# Nanobody replacements against a PqqD family protein

The starting design is a nanobody modelled with its CDR1 and CDR3 loops against the target, a PqqD family protein from unclassified Gemmatimonadota.

Target sequence: MRLPTADPQVICCGVAGGAVLLSTEQEVYYGLNTVGAYVWEHLPPVCQTVEQLSAALSALHPDVPVESIRADIQELLDALGAHGLVHSPVGAPTCDDSVAPHSVS

Starting design: EVQLVESGGGLVQPGGSLRLSCAASGRSFSLYDMGWFRQAPGKGRELVASISSDGGSTYYPDSVEGRFTISRDNAKRMVYLQMNSLRAEDTAVYYCAAARPFGPLGEWHYWGQGTQVTVSS

This is the structural model for those sequences.
């Protein structure tokens, strides 16, 4: 499943134990812990799919089942999208199938 | 999602010590930040300790700094609050809370039922 992309107007500042995001549109600060900051830093173009990101994070947390890591990443991405901090890729070329017959729908 | 259950509350004399425990069930505990809050009668909830998901960063407000210590054991899915040099003003219901890797700054997503701590002579 393709990863969403970061909103270009969101400012990310690294801090001890994670990061702080500022939505300049909403004037609200958001917190990312170390795991959240890792996910943010690995949004496209670093990783392209949820599967790639889950595998990368799973390698860092071998004591956590990969199914649990994928579920938490998806919850994180959904929450980021609900707050307007990321955007689903629509109509964009992707690396996962190289075919674009339905990229505009 | 995670479920949190506190234990270890009780009655203690001023100057005494008490250790609270929080058992987590559910998945991905080791990815969440954890915290302890307290709420005295007629007051709002206040954060008294927090610890990062990997245990590397802790925070304490001035009111408890040097007296309270948070720790976690990710293998056992436990969070602890060691409370030393207890005072009457520490009397409150203590809540364990968990924060997902992302949220509005200061937001905590999962809460336990609370455990009563009473400091009285």
């Amino acid at each position: 499943m393709r990863l969403p992309t970061a909103d270009p107007q969101v400012i990310c500042c690294g801090v001890a134990g994670g990061a702080v995001l500022l939505s300049t549109e909403q004037e609200v600060y958001y917190g990312l812990n170390t795991v959240g900051a890792y996910v943010w830093e690995h949004l496209p173009p670093v990783c392209q799919t949820v599967e790639q990101l889950s595998a990368a994070l799973s390698a860092l947390h071998p004591d956590v089942p990969v199914e649990s890591i994928r579920a938490d990443i998806q919850e994180l991405l959904d929450a980021l999208g609900a707050h307007g901090l990321v955007h689903s890729p629509v109509g964009a070329p992707t690396c996962d199938d190289s075919v674009a017959p339905h990229s505009v729908s | 999602e995670v479920q949190l259950v506190e234990s270890g509350g009780g009655l203690v004399q001023p100057g005494g010590s008490l250790r609270l425990s929080c058992a987590a069930s559910g998945r991905s505990f080791s990815l969440y930040d954890m915290g302890w809050f307290r709420q005295a009668p007629g007051k709002g909830r206040e954060l008294v300790a927090s610890i990062s998901s990997d245990g590397g960063s802790t925070y304490y407000p001035d009111s408890v700094e040097g007296r309270f210590t948070i720790s976690r054991d990710n293998a056992k899915r436990m969070v602890y609050l060691q409370m030393n040099s207890l005072r009457a003003e520490d009397t409150a219901v203590y809540y364990c809370a968990a924060a997902r890797p992302f949220g509005p700054l200061g937001e905590w997503h999962y809460w336990g039922q609370g455990t009563q701590v009473t400091v009285s002579s």

Numbering is sequential along each chain, not an antibody scheme. In CDR1, binder S28 and Y32 hydrogen-bond to target D72, and binder D33 to target N33. In CDR3, the backbone of binder P101, G103 and L105 pairs with target N33, G31 and Y29, while binder F102 fills a largely hydrophobic patch between strand and helix.

All structures and effects here are computed, not measured. Each step modifies the incumbent, the best design so far.

## Step 1: Y to R at position 32

With Y to R at position 32, the binder is predicted to underperform the incumbent. The hydrogen bond to target D72 becomes a salt bridge, but binder L31 loses its packing on D72, and binder P101 on target N33. Charge pairing apparently does not repay the looser fit.

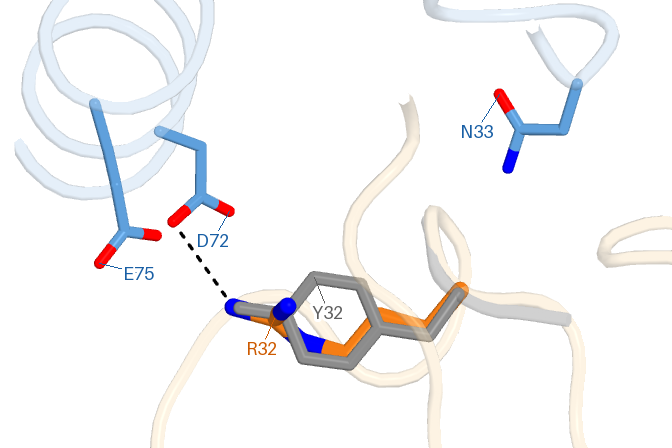
Y to R at position 32 near target N33, D72 and E75, with the old side chain gray, the new orange and target residues blue. Here and below, any dashes link polar atoms that lie close in one sampled model; only those that persist from model to model count as bonds in the text.

## Step 2: R to F at position 27, L to W at position 31, F to L at position 102

According to the structural model, these replacements together decrease binding. Binder W31 reaches further, to target L57, I69 and I73. However, binder F27 gives up target S68, and the smaller L102 lets go of target Y30, H83 and L85. No single replacement can be blamed.

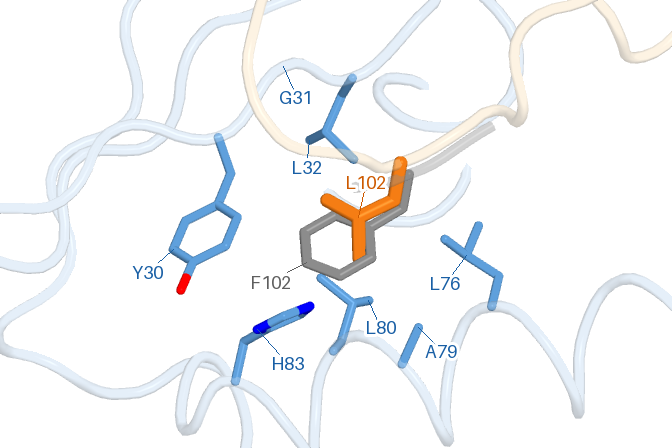
F to L at position 102 among target Y30, L32, L76, A79, L80 and H83.

## Step 3: P to R at position 104

P to R at position 104 is worth a look, because it improves predicted binding. The CDR3 proline rests on target Y30, and arginine keeps that contact while adding target V28. Its long aliphatic stem plausibly covers more of the strand. This design becomes the incumbent.

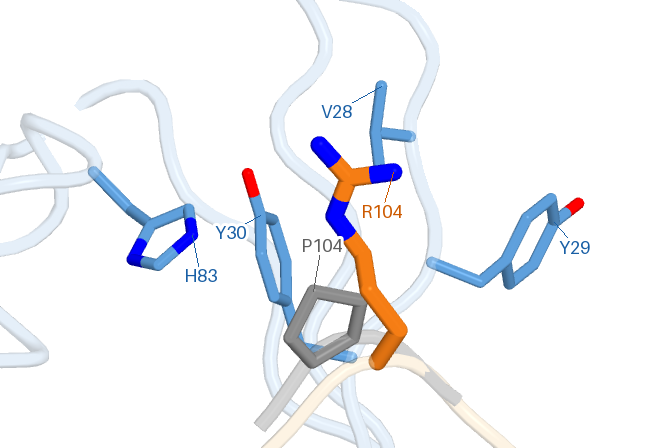
P to R at position 104 beside target V28, Y29, Y30 and H83.

## Step 4: F to L at position 102, L to P at position 105

Assessed with both CDR3 replacements, the binder is predicted to trail the incumbent. Binder L102 drops target L76, H83 and L85. Binder P105 packs on target Y29, Y30 and G31, but has no amide hydrogen, and the backbone bond to Y29 disappears. CDR1 also loses contact with target H61, D63 and I69.

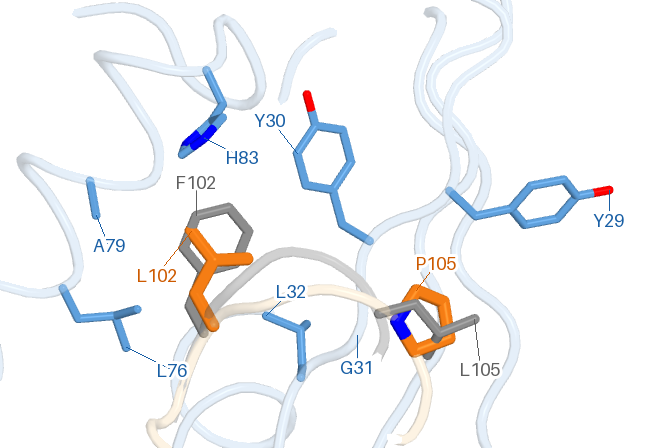
F to L at position 102 and L to P at position 105, with target Y29, Y30, L32, L76 and H83.

## Step 5: A to P at position 99

In the model, A to P at position 99 greatly decreases binding. The CDR3 alanine only grazes target N33, and proline finds no stable partner. Binder R27 loses salt bridges to target D72 and E75, and binder D33 its bond to target N33, suggesting an effect spread through the loops.

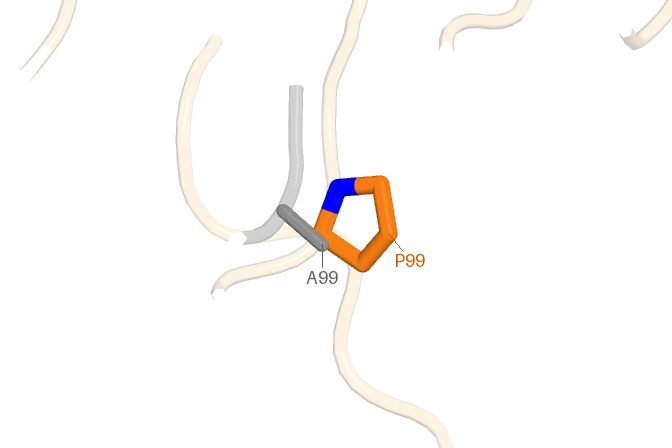
A to P at position 99, with no target residue close enough to draw.

## Step 6: F to P at position 29, A to P at position 99, R to K at position 100

This trio merits a look, because it improves predicted binding. Binder P99 now makes a backbone hydrogen bond to target N33. Binder D33 moves from target N33 to T34, bonding to both its side chain and backbone, while binder L31 loses its bond to N33 and its packing on target I69.

Binder position 29 has no stable contact before or after, and K100 only brushes the target. Since P99 alone fares poorly, its companions presumably alter how the loops settle. All three are carried forward.

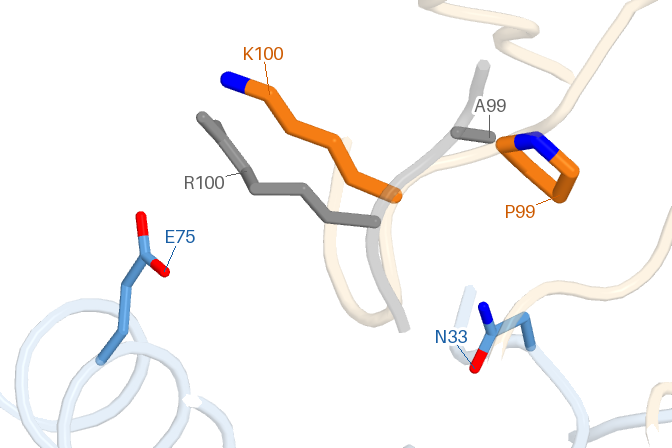
A to P at position 99 and R to K at position 100, near target N33 and E75.

## Step 7: S to H at position 52

With S to H at position 52, the binder is expected to underperform the incumbent. The CDR2 serine skims target T34, whereas histidine packs on target G17 and bonds to its backbone. These added contacts do not explain the decline.

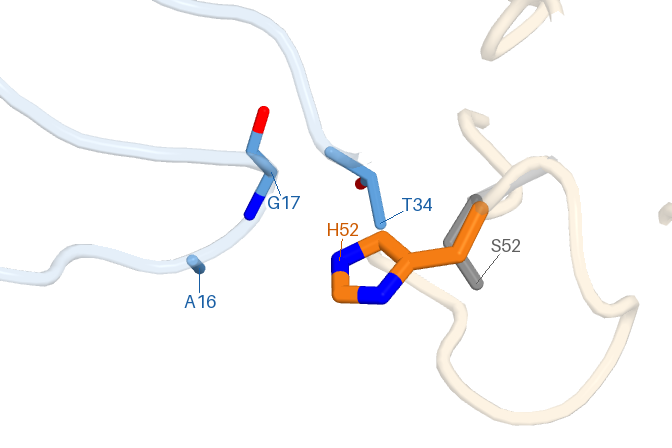
S to H at position 52 near target A16, G17 and T34.

## Step 8: S to M at position 57

According to the model, S to M at position 57 leaves binding about unchanged. Methionine trades a glancing contact with target G17 for packing on target A16, probably too peripheral to matter. The incumbent stays.

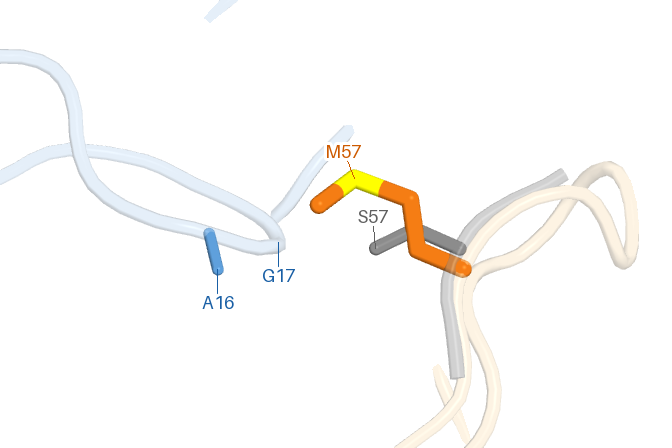
S to M at position 57 beside target A16 and G17.

## Step 9: P to L at position 99, K to L at position 100

This pair deserves a look, because it sharply impairs predicted binding. Binder L99 keeps the backbone bond to target N33 and adds packing, while L100 remains marginal. Binder D33 stops packing on target T34, but other contacts are gained. Lost loop rigidity or charge may matter more than the contacts show.

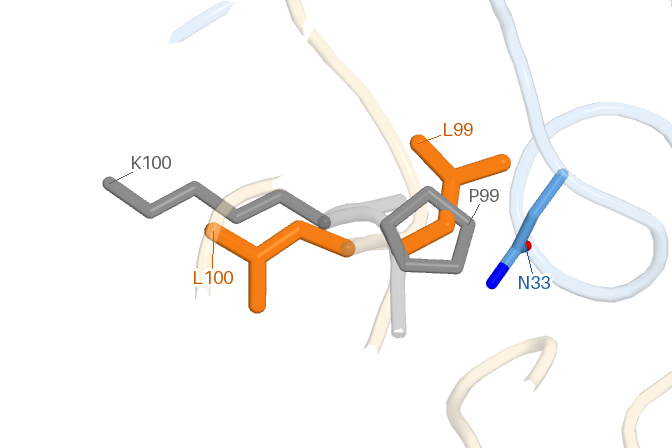
P to L at position 99 and K to L at position 100, near target N33.

## Step 10: R to P at position 27, S to D at position 53, F to L at position 102

Assessed with these replacements, the binder is predicted to fall far below the incumbent, with no reliable placement on the target. Proline cannot reproduce binder R27's salt bridges to target D72 and E75. That is one possible cause, alongside the new CDR2 charge and the smaller residue at 102.

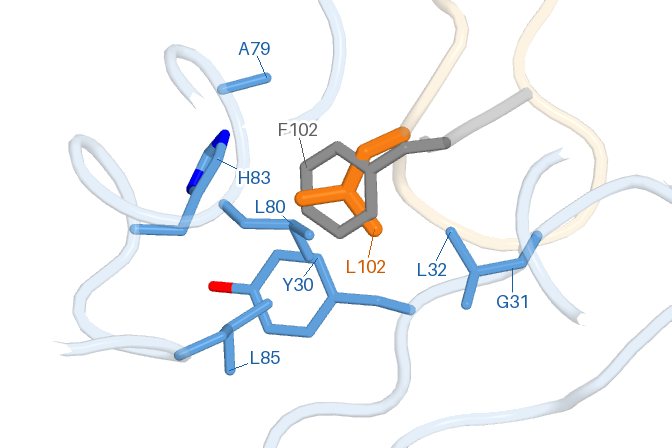
F to L at position 102 with target Y30, L32, A79, L80, H83 and L85.

## Step 11: S to R at position 53, F to W at position 102, G to Q at position 103

The model indicates that these replacements greatly decrease binding, and it leaves the binding mode uncertain. All three add bulk, including at binder G103, whose backbone pairs with target G31. Crowding is a reasonable guess.

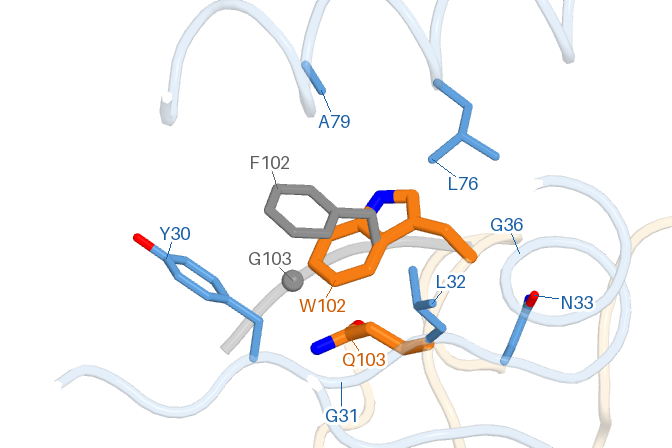
F to W at position 102 and G to Q at position 103, laid onto the earlier design's pose near target Y30, G31, L32 and L76.

## Step 12: S to V at position 52, F to Y at position 102

These two are worth examining, because they strongly impair predicted binding. Binder V52 has no lasting contact, and Y102 touches the same target residues as phenylalanine, so contacts explain little. Burying a hydroxyl among leucines may be costly, but the valine could equally be responsible.

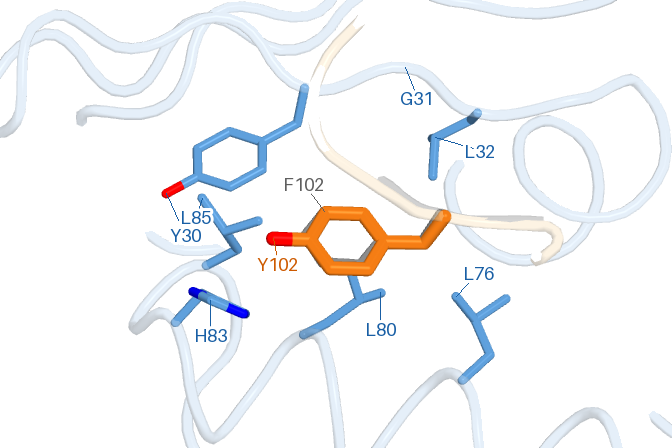
F to Y at position 102 among target Y30, L32, L76, L80, H83 and L85.

## Step 13: L to F at position 31, K to T at position 100, F to V at position 102

With these replacements, the binder is predicted to do far worse than the incumbent, and no trustworthy pose emerges. Phenylalanine may crowd binder L31's site by target V35, H61, V64 and D72, and valine may be too short for the hydrophobic patch. Neither idea is tested alone.

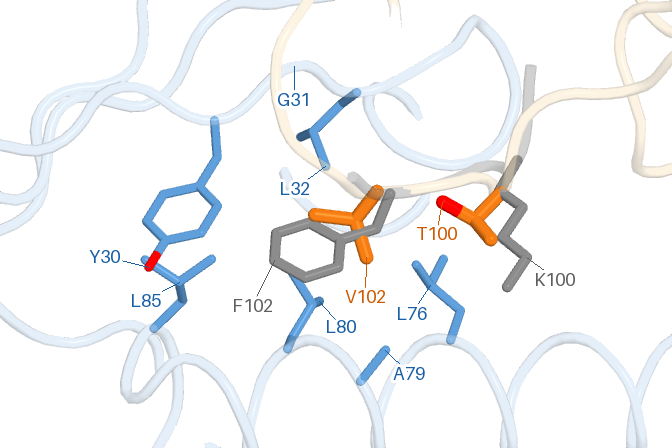
F to V at position 102 and K to T at position 100, with target Y30, L32, L76, L80 and L85.

## Step 14: F to L at position 102, L to P at position 105

According to the structural model, this pair increases binding. Binder L102 releases target L76 and H83 but, unlike in step 4, keeps L85. Binder P105 holds target Y29 and Y30, although CDR3 loses contact with target V20 and V28.

This time the incumbent has no backbone bond at binder position 105 to forfeit, and no CDR1 contacts are lost. The step 6 replacements may have shaped a loop that suits the pair. This design becomes the incumbent.

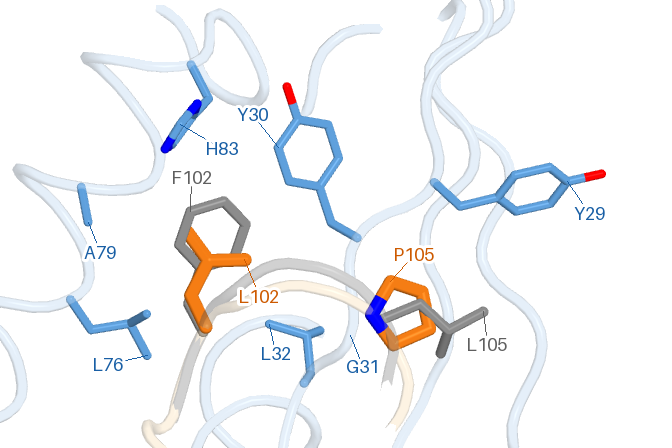
F to L at position 102 and L to P at position 105, with target Y29, Y30, L32, L76 and H83.

## Step 15: D to N at position 33, G to F at position 103

This combination is worth a look, because it severely impairs predicted binding. The binder's new asparagine loses the hydrogen bonds to target T34. Binder F103 keeps its backbone bond to target G31 and packs on G31 and L32, but neighbouring binder prolines lose contacts with target N33, L76 and Y30. The ring may be displacing CDR3.

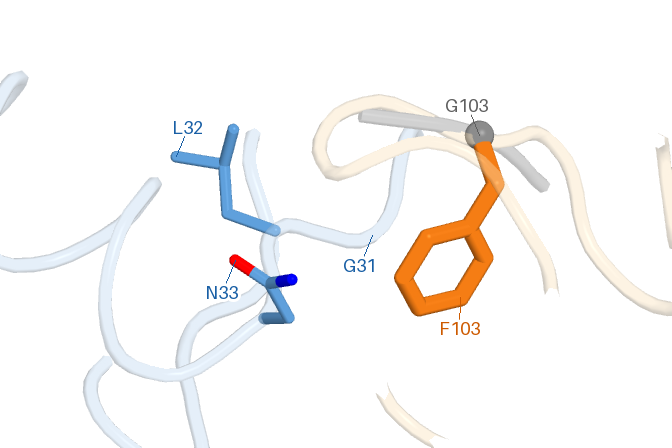
G to F at position 103 beside target G31, L32 and N33.

## Step 16: R to K at position 27, S to F at position 28, P to N at position 99

Assessed with these replacements, the binder is predicted to lag far behind the incumbent. Binder K27 keeps only the salt bridge to target E75, and F28 loses the hydrogen bond to target D72. Binder N99 retains its backbone bond to target N33 without the packing. Binder S30 shifts from target D63 to D72, apparently without compensating.

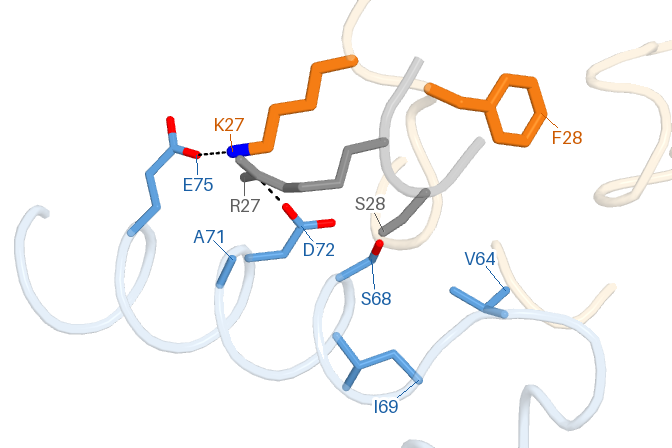
R to K at position 27 and S to F at position 28, near target S68, A71, D72 and E75.

## What the predictions favor

The best design comes from step 14. It is predicted to bind far better than the start, with a confidently modelled interface, and carries P29, P99, K100, L102, R104 and P105.

Final design: EVQLVESGGGLVQPGGSLRLSCAASGRSPSLYDMGWFRQAPGKGRELVASISSDGGSTYYPDSVEGRFTISRDNAKRMVYLQMNSLRAEDTAVYYCAAPKPLGRPGEWHYWGQGTQVTVSS

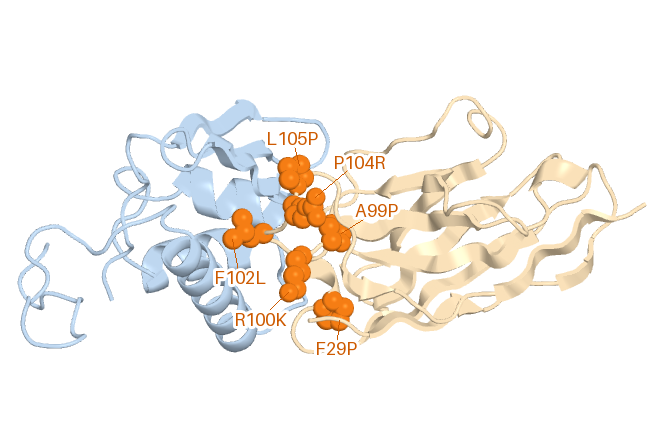
The final complex, with the target pale blue, the binder pale orange and side chains that differ from the start as orange spheres.

On the target's acidic face, the predictions favor arginine at binder position 27 to span D72 and E75, and serines at 28 and 30 to bond with D72 and D63. Binder L31 packs on target V35 and H61, and binder D33 bonds to target T34.

Along the target's strand, they favor backbone pairing with N33 and G31 through binder P99, P101 and G103. Binder position 102 wants a hydrophobic side chain against target Y30, L32, A79 and L80. Arginine helps at binder position 104, although its direct contacts fade in the final design. P99 and the L102–P105 pair help only in the right loop context.

The predictions discourage arginine at binder position 32 and show no gain from larger CDR2 residues. Designs with bulk at 103, or with tryptophan, tyrosine or valine at 102, also fare poorly, though always alongside other replacements.